Interviewer: The target is the Ig-like C2-type domain of human sialic acid-binding Ig-like lectin 16: PENLRVMVSQANRTVLENLRNGTSLRVLEGQSLRLVCVTHSSPPARLSWTWGEQTVGPSQPSDPGVLQLPRVQMEHEGEFTCHARHPLGSQRVSLSFS

The starting design is a 79-residue minibinder: SNNHQRPYPPAPIRPIRNFVQTFTREVAQLYKDGKISKAYTLRALRRGKKNVAEVLRGDPAAPSILGYFEKTIALVEAD

Backbone model:
Amino acid sequence: PENLRVMVSQANRTVLENLRNGTSLRVLEGQSLRLVCVTHSSPPARLSWTWGEQTVGPSQPSDPGVLQLPRVQMEHEGEFTCHARHPLGSQRVSLSFS
Amino acid sequence: SNNHQRPYPPAPIRPIRNFVQTFTREVAQLYKDGKISKAYTLRALRRGKKNVAEVLRGDPAAPSILGYFEKTIALVEAD
């Protein structure tokens, strides 16, 4: 299995699930979403999120692997990618919001 | 990122820990507010626990992170 995973939490739907690279999510305007990157690397990978080619953040400076969208808008359509940068290599997982 | 001594354990803090803690708190609050039933709450927590367990398989931090689900499930069951 891949080292890098992404999980989504949709609080008003009480859903917490693993998303595969390339997953397309249907998002509703006004919905609260949280995403987290999960790695098993040692030493820990440096995590970041991009929307298209733009670095997005900070969700929390102390928690760069978490992306929080407290109120989803139609403008949030597109590709969100978690990047895991590690001295021994880099990985990424992308999601498509629609 | 410095490894000065061997063996050196992995970092103990994981972003998924707070993520899970927040999720379980929010689900429990919906239950306490009467917005979701006991049965639905337990189903959501158990499904979330299974999904997190799969992601964290083999991870030394898994038992403590899954503990947030276990504690919340126990509180809801006892209610």
């Amino acid at each position: 299995p891949e080292n890098l995973r992404v999980m989504v939490s949709q609080a008003n739907r009480t859903v917490l699930e693993n998303l595969r690279n390339g997953t397309s999510l249907r998002v509703l305007e006004g919905q609260s979403l949280r995403l987290v990157c999960v790695t098993h690397s040692s030493p820990p990978a440096r995590l970041s999120w991009t929307w298209g080619e733009q670095t997005v953040g900070p969700s929390q400076p102390s928690d760069p692997g978490v992306l929080q969208l407290p109120r989803v808008q139609m403008e949030h359509e597109g590709e969100f990618t978690c990047h895991a940068r590690h001295p021994l290599g880099s990985q990424r997982v992308s999601l498509s919001f629609s | 990122s410095n490894n000065h001594q061997r063996p050196y354990p992995p970092a103990p803090i994981r972003p998924i820990r707070n993520f899970v803690q927040t999720f379980t708190r929010e689900v429990a609050q919906l239950y306490k507010d009467g917005k979701i039933s006991k049965a639905y709450t337990l189903r959501a927590l158990r499904r979330g626990k299974k999904n997190v367990a799969e992601v964290l398989r083999g991870d030394p931090a898994a038992p403590s992170i899954l503990g947030y689900f276990e504690k919340t499930i126990a509180l809801v069951e006892a209610d």

Where do the two meet?

Designer: Mostly along the target's strands. Every structure and binding change here comes from a computational model, with nothing measured. On binder helix 1, I16 rests on target V36 and V38, F19 covers a patch around target M7, L16 and V36, and F23 lies against target T14, V15 and L16. From helix 2, V52 and V55 reach target M7, while Y40 hydrogen-bonds to target T14.

Interviewer: Each trial mutates the best design so far, the parent. Would R14→E with F19→G be expected to raise or lower binding?

Designer: Lower it, most likely. In the parent, R14 hydrogen-bonds to the backbone of target T39, and F19 spans the largely hydrophobic patch. The variant cannot be placed reliably. Losing the ring is a plausible cause, but the charge reversal may contribute too.

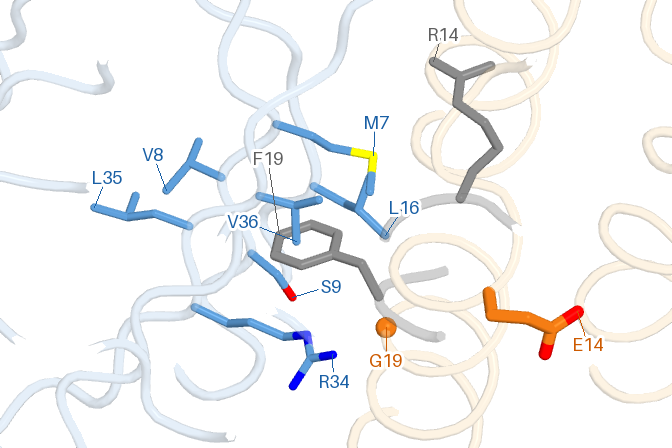
F19→G and R14→E, with old side chains gray, new ones orange, and target residues including M7, L16 and V36 blue. Throughout, dashed lines are the polar contacts of just the one model drawn; the description keeps to bonds found in a majority of the models.

Interviewer: Is the variant with V20→W and G48→L predicted to be the better binder?

Designer: No, predicted far worse. Binder V20 has no consistent target contact, G48 only grazes target L16, and the variant has no dependable pose. Both replacements add bulk, which may crowd the interface or disturb the binder's own helices.

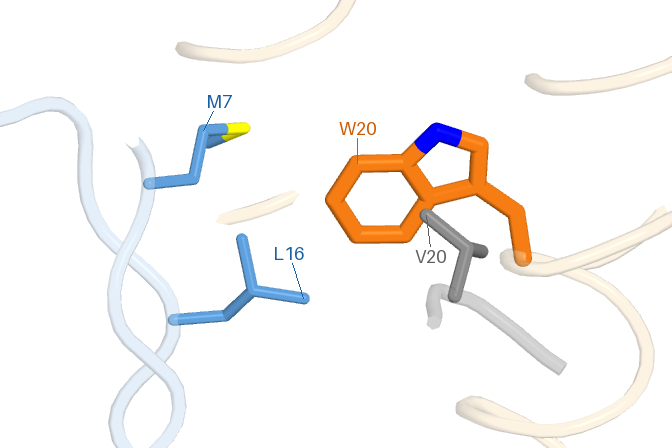
V20→W near target M7 and L16, with the variant laid onto the parent's pose.

Interviewer: Would F19→M with T22→N count as affinity-maturing?

Designer: No, predicted affinity stays flat. Binder M19 keeps most of the ring's partners, giving up target V8 and L35, while N22 only brushes target R34, where threonine rested. Elsewhere, binder R14 gains a salt bridge to target D63 and binder D59 leaves target H40. The starting design remains the parent.

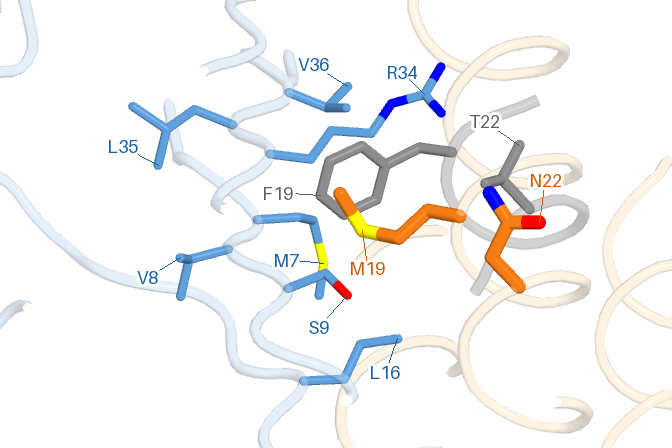
F19→M and T22→N, with target M7, L16, R34 and V36.

Interviewer: What is the expected outcome of P12→Q?

Designer: Probably improved binding. The proline, in helix 1, has no stable contact with the target. Glutamine lies against target V38 and hydrogen-bonds to the backbone of target T39, so its reach and amide group seem to suit this spot. The pose also shifts, bringing binder Y8 onto target V38, T39 and H40 while a few other contacts lapse. Q12 is carried forward.

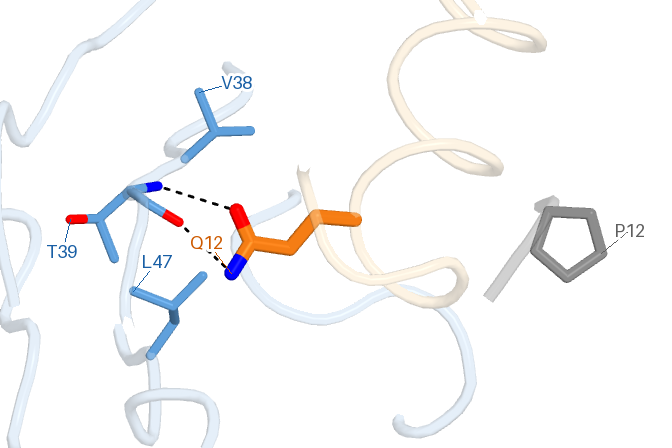
P12→Q near target V38, T39 and L47, with the old binder laid onto the new pose.

Interviewer: Does the variant with I36→D and V52→F retain, exceed or fall short of the parent's binding?

Designer: It is predicted to fall far short. Binder D36, in a loop, trades a faint touch on target T14 for a salt bridge with target R13. F52 reaches target M7 as well as the L16 that valine meets. However, binder Y40 loses its hydrogen bond, and binder P15 and I16 lose contacts. The larger ring may wedge the surfaces apart, though the pair leaves the cause open.

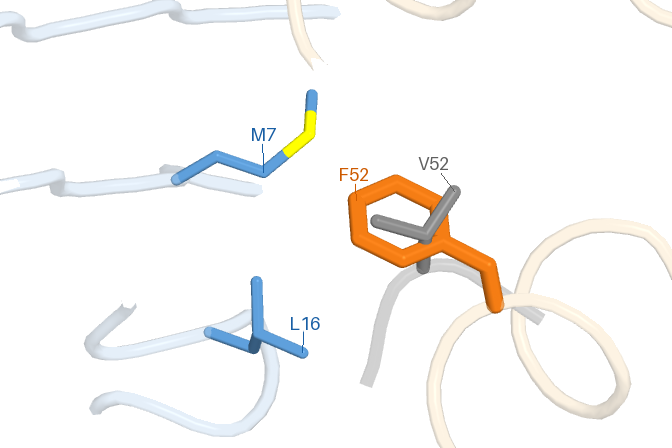
V52→F beside target M7 and L16.

Interviewer: In which direction do Y8→V and V52→H push binding?

Designer: Steeply downward, in the prediction. The parent's Y8 spreads across target V38, T39 and H40, and its V52 sits on target L16. No trustworthy pose emerges for the variant. Valine may be too short to replace tyrosine, and histidine too bulky or polar beside the target's leucine.

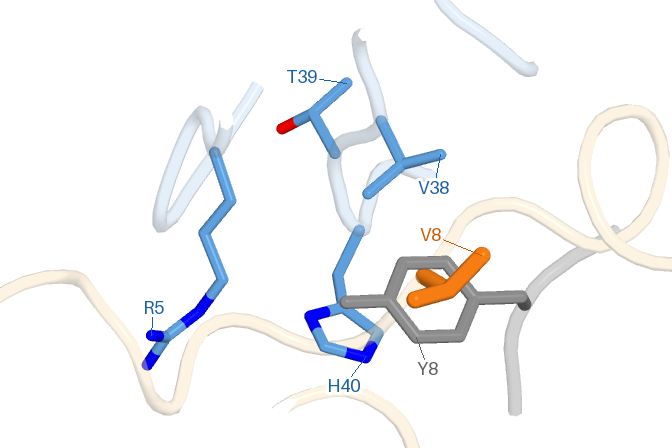
Y8→V near target V38, T39 and H40, with the variant laid onto the parent's pose.

Interviewer: Would P15→R with V55→H be expected to raise or lower binding?

Designer: Lower it, most likely, and by a lot. Binder R15 keeps proline's partners, target D63 and V66, reaches further and forms a salt bridge with that aspartate, while binder R14 loses its own. H55 keeps valine's contacts with target R5 and M7 and adds a hydrogen bond to target N18. These gains don't explain the drop; burying polar groups beside hydrophobic residues might.

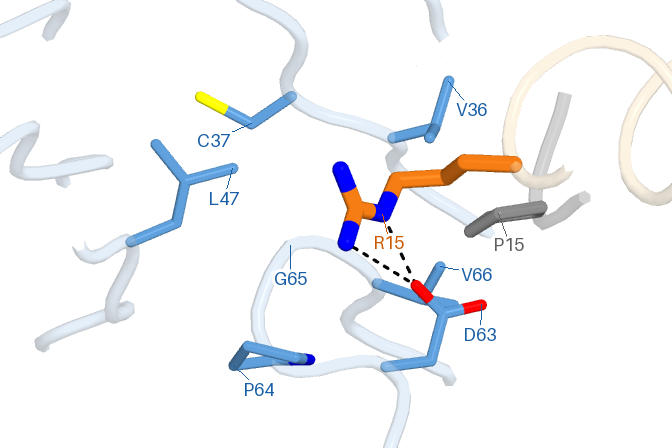
P15→R among target V36, D63, G65 and V66.

Interviewer: Is the A11→V variant predicted to be the better binder?

Designer: No, predicted worse. The binder's alanine just skims target P64, and valine just skims target P44. The more telling change may be indirect: despite gains elsewhere, binder Y8 comes off target V38, T39 and H40. A branched side chain early in helix 1 could displace the preceding loop.

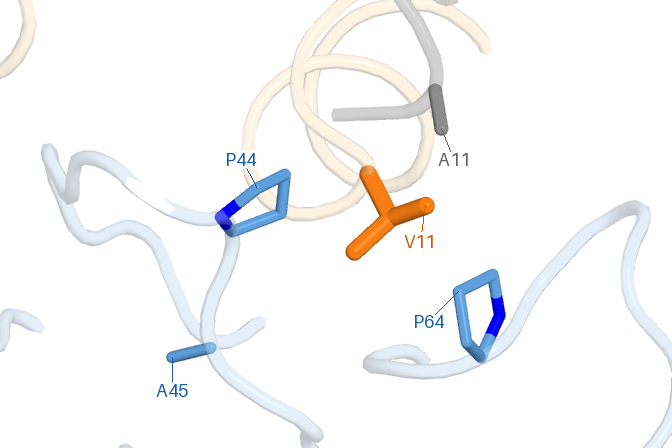
Binder A11→V near target P44, A45 and P64.

Interviewer: Would A11→R with F19→D be considered affinity-maturing?

Designer: No, it severely erodes predicted affinity. Binder A11 is peripheral, whereas F19 covers target M7, L16 and V36. The variant finds no convincing placement. Aspartate would put a charge on that greasy surface, a likely penalty, though arginine's share is unknown.

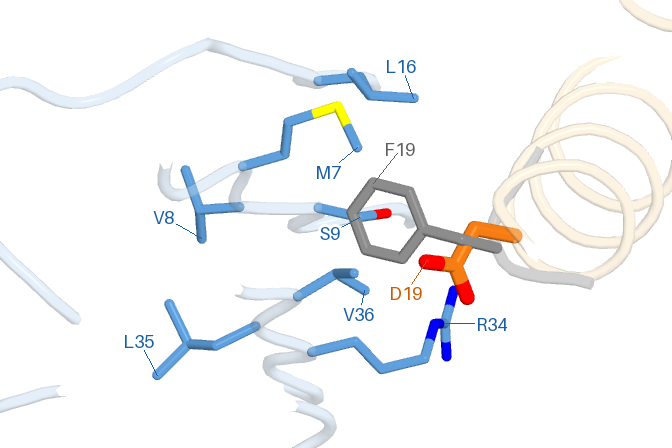
F19→D near target M7, L16, R34 and V36, with the variant laid onto the parent's pose.

Interviewer: What is the expected outcome of F19→L with F23→I?

Designer: Probably diminished binding. Binder L19 holds target L16, R34 and V36 but no longer reaches M7, V8 or S9. I23 meets only target S9, abandoning target A11, T14, V15 and L16. Both replacements are hydrophobic, which suggests that reach and shape matter as well.

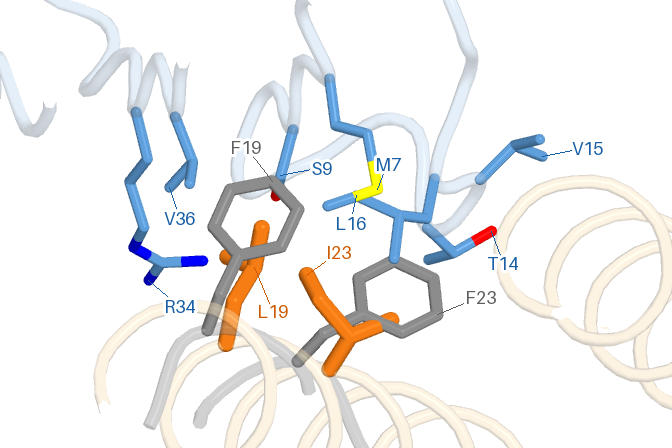
F19→L and F23→I, with target M7, S9, T14, L16 and V36.

Interviewer: Does F19→M alone retain, exceed or fall short of the parent's binding?

Designer: It is predicted to exceed it. Methionine gives up target V8 but keeps M7, S9, L16, R34 and V36. Binder V52 gains target M7 as binder I16 loses it, and binder P15 and N51 add contacts. A long, flexible side chain may cover the patch while letting its neighbors settle. The earlier neutral trial included T22→N and lacked Q12, and either difference could matter. M19 joins the parent.

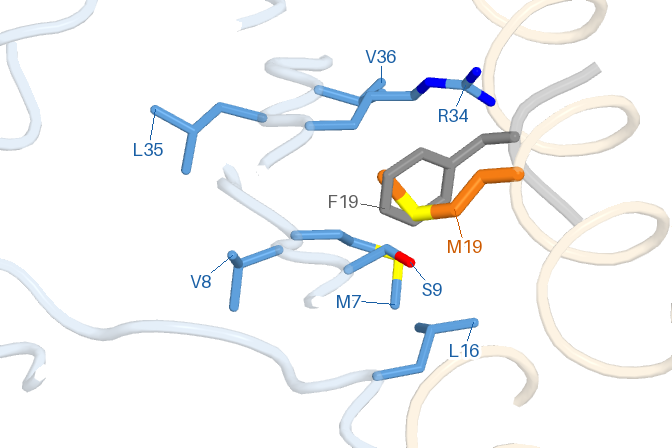
F19→M against target M7, S9, L16, R34 and V36.

Interviewer: In which direction does I36→A push binding?

Designer: Nowhere; predicted binding stays put. Binder I36 hardly reaches target T14, and alanine makes no lasting contact, while binder A44 now meets that threonine. The larger loop side chain appears dispensable, but with no gain the parent keeps it.

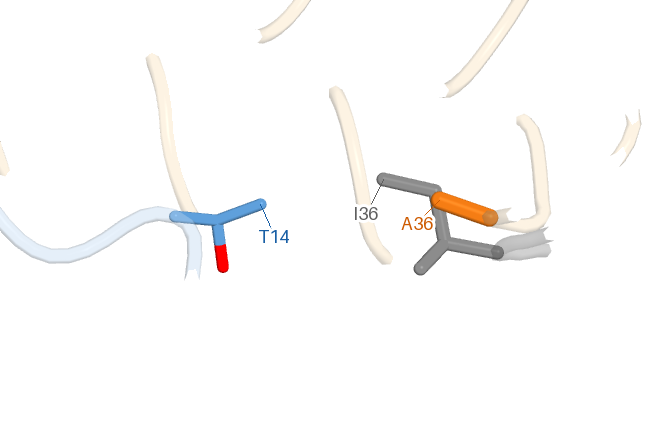
I36→A near target T14.

Interviewer: Would Y8→N with R14→H be expected to raise or lower binding?

Designer: Lower it, most likely. Neither new residue holds on to the target. Gone are Y8's contacts with target V38, T39 and H40, along with R14's salt bridge to target D63 and hydrogen bond to the backbone of target S62. Binder Q12 also loses its grip on target V38 and T39. This end of the interface seems to loosen, through either mutation or both.

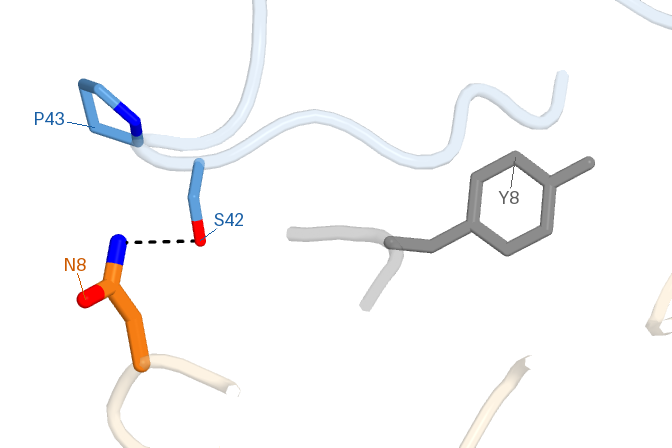
Y8→N near target S42 and P43, with the old binder laid onto the new pose.

Interviewer: Is the variant with E54→K and V55→L predicted to be the better binder?

Designer: Yes, predicted better. On helix 2, L55 keeps valine's contacts with target R5 and M7 and extends to target V38. K54 gives up glutamate's hydrogen bond to target N18 and makes only glancing contact. Binder A44 and F69 also settle onto target T14 and L16, respectively. Fuller hydrophobic packing is a plausible explanation, and both mutations are carried forward.

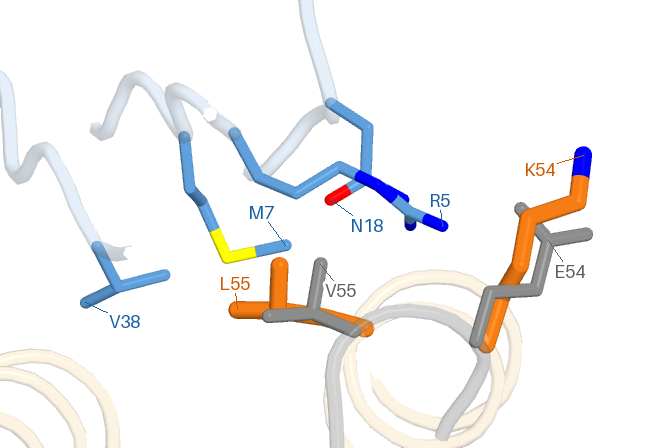
V55→L and E54→K, with target R5, M7, N18 and V38.

Interviewer: Would T24→I with K54→E be considered affinity-maturing?

Designer: No, modelled affinity stays flat. Binder position 24 has no regular target partner either way, and position 54 only skims target R5 and N18 with either charge. That hints that leucine supplies the preceding gain, although T24→I makes the comparison imperfect. The parent is unchanged.

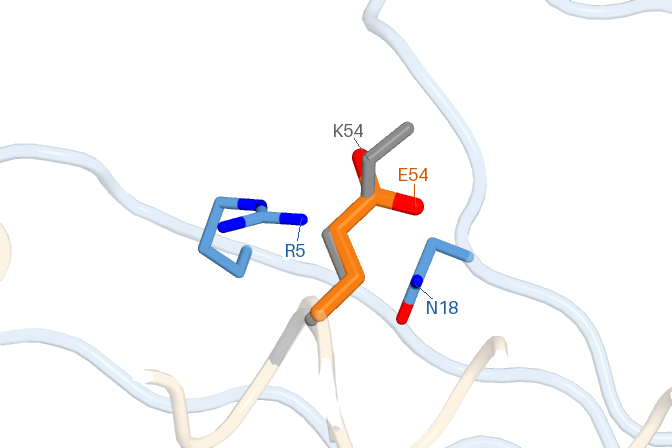
K54→E near target R5 and N18.

Interviewer: What is the expected outcome of P7→A with P15→A?

Designer: Probably improved binding. Binder position 7 grazes target H40 before and after. P15 rests on target V36, D63 and V66, whereas A15 only brushes the valines, and binder A11 gains contact with target P64. The contacts don't readily explain the improvement. Removing prolines may let the loop and helix 1 sit more comfortably. Both alanines are carried forward.

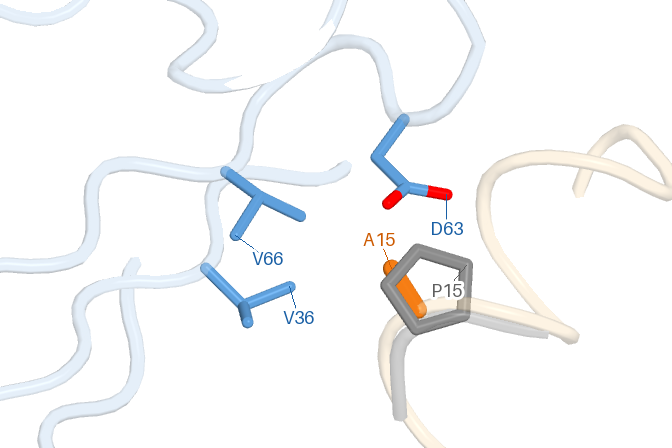
P15→A near target V36, D63 and V66.

Interviewer: Does the Y40→T variant retain, exceed or fall short of the parent's binding?

Designer: It is expected to retain it. Binder Y40 leans on target T14 and hydrogen-bonds to it, while threonine does neither. That interaction seems to add little, perhaps because other binder residues also cover target T14. The parent keeps Y40.

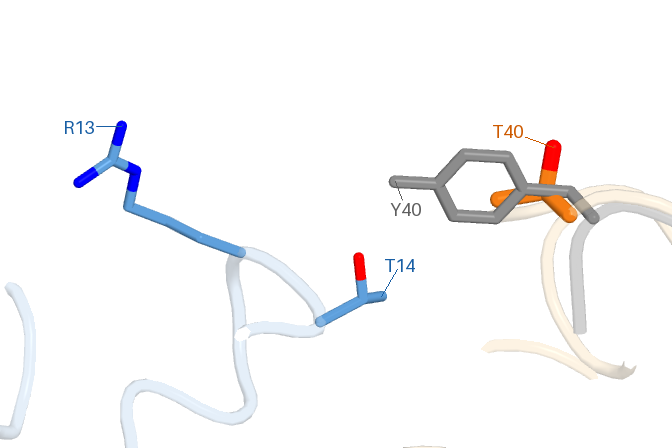
Y40→T near target R13 and T14.

Interviewer: Which design comes out best overall?

Designer: The one carrying P7→A, P12→Q, P15→A, F19→M, E54→K and V55→L. It is predicted to bind far better than the start, with a confidently modelled interface. Its sequence is: SNNHQRAYPPAQIRAIRNMVQTFTREVAQLYKDGKISKAYTLRALRRGKKNVAKLLRGDPAAPSILGYFEKTIALVEAD

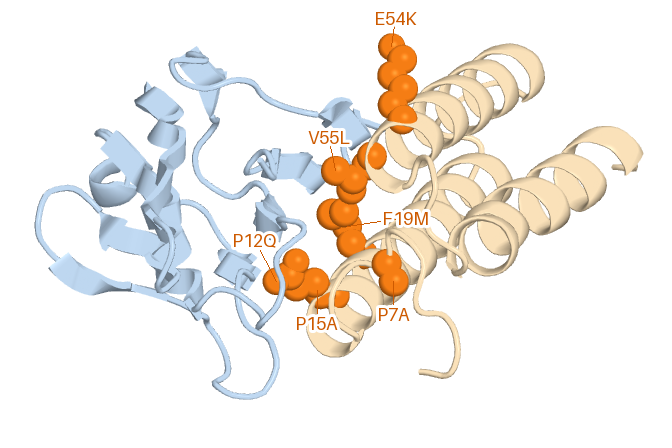
The final complex, with the target pale blue, the binder pale orange and side chains that differ from the start as orange spheres.

Interviewer: So what does this target want from a binder?

Designer: The predictions favor well-fitted hydrophobic cover over target M7, L16, V36 and V38. At binder position 19 that means methionine, with phenylalanine workable. Around it, the best design keeps aromatic F23, compact V52 and the longer L55. Toward target T39 and H40, the predictions favor glutamine at binder position 12, bonding to the target backbone, supported by binder Y8 and R14. Alanine is preferred to valine at binder position 11, and alanines to prolines at 7 and 15, at least as a pair. Binder positions 24, 36, 40 and 54 appear to tolerate some change.

They disfavor variants that put glycine or aspartate at binder position 19, shrink 19 and 23 together, add bulk at 20 and 48 or at 52, or bring large polar side chains to 15 and 55. Those warnings come from paired mutations, so individual blame is uncertain. A new salt bridge or hydrogen bond is no assurance of better predicted binding, especially when existing contacts are lost along the way.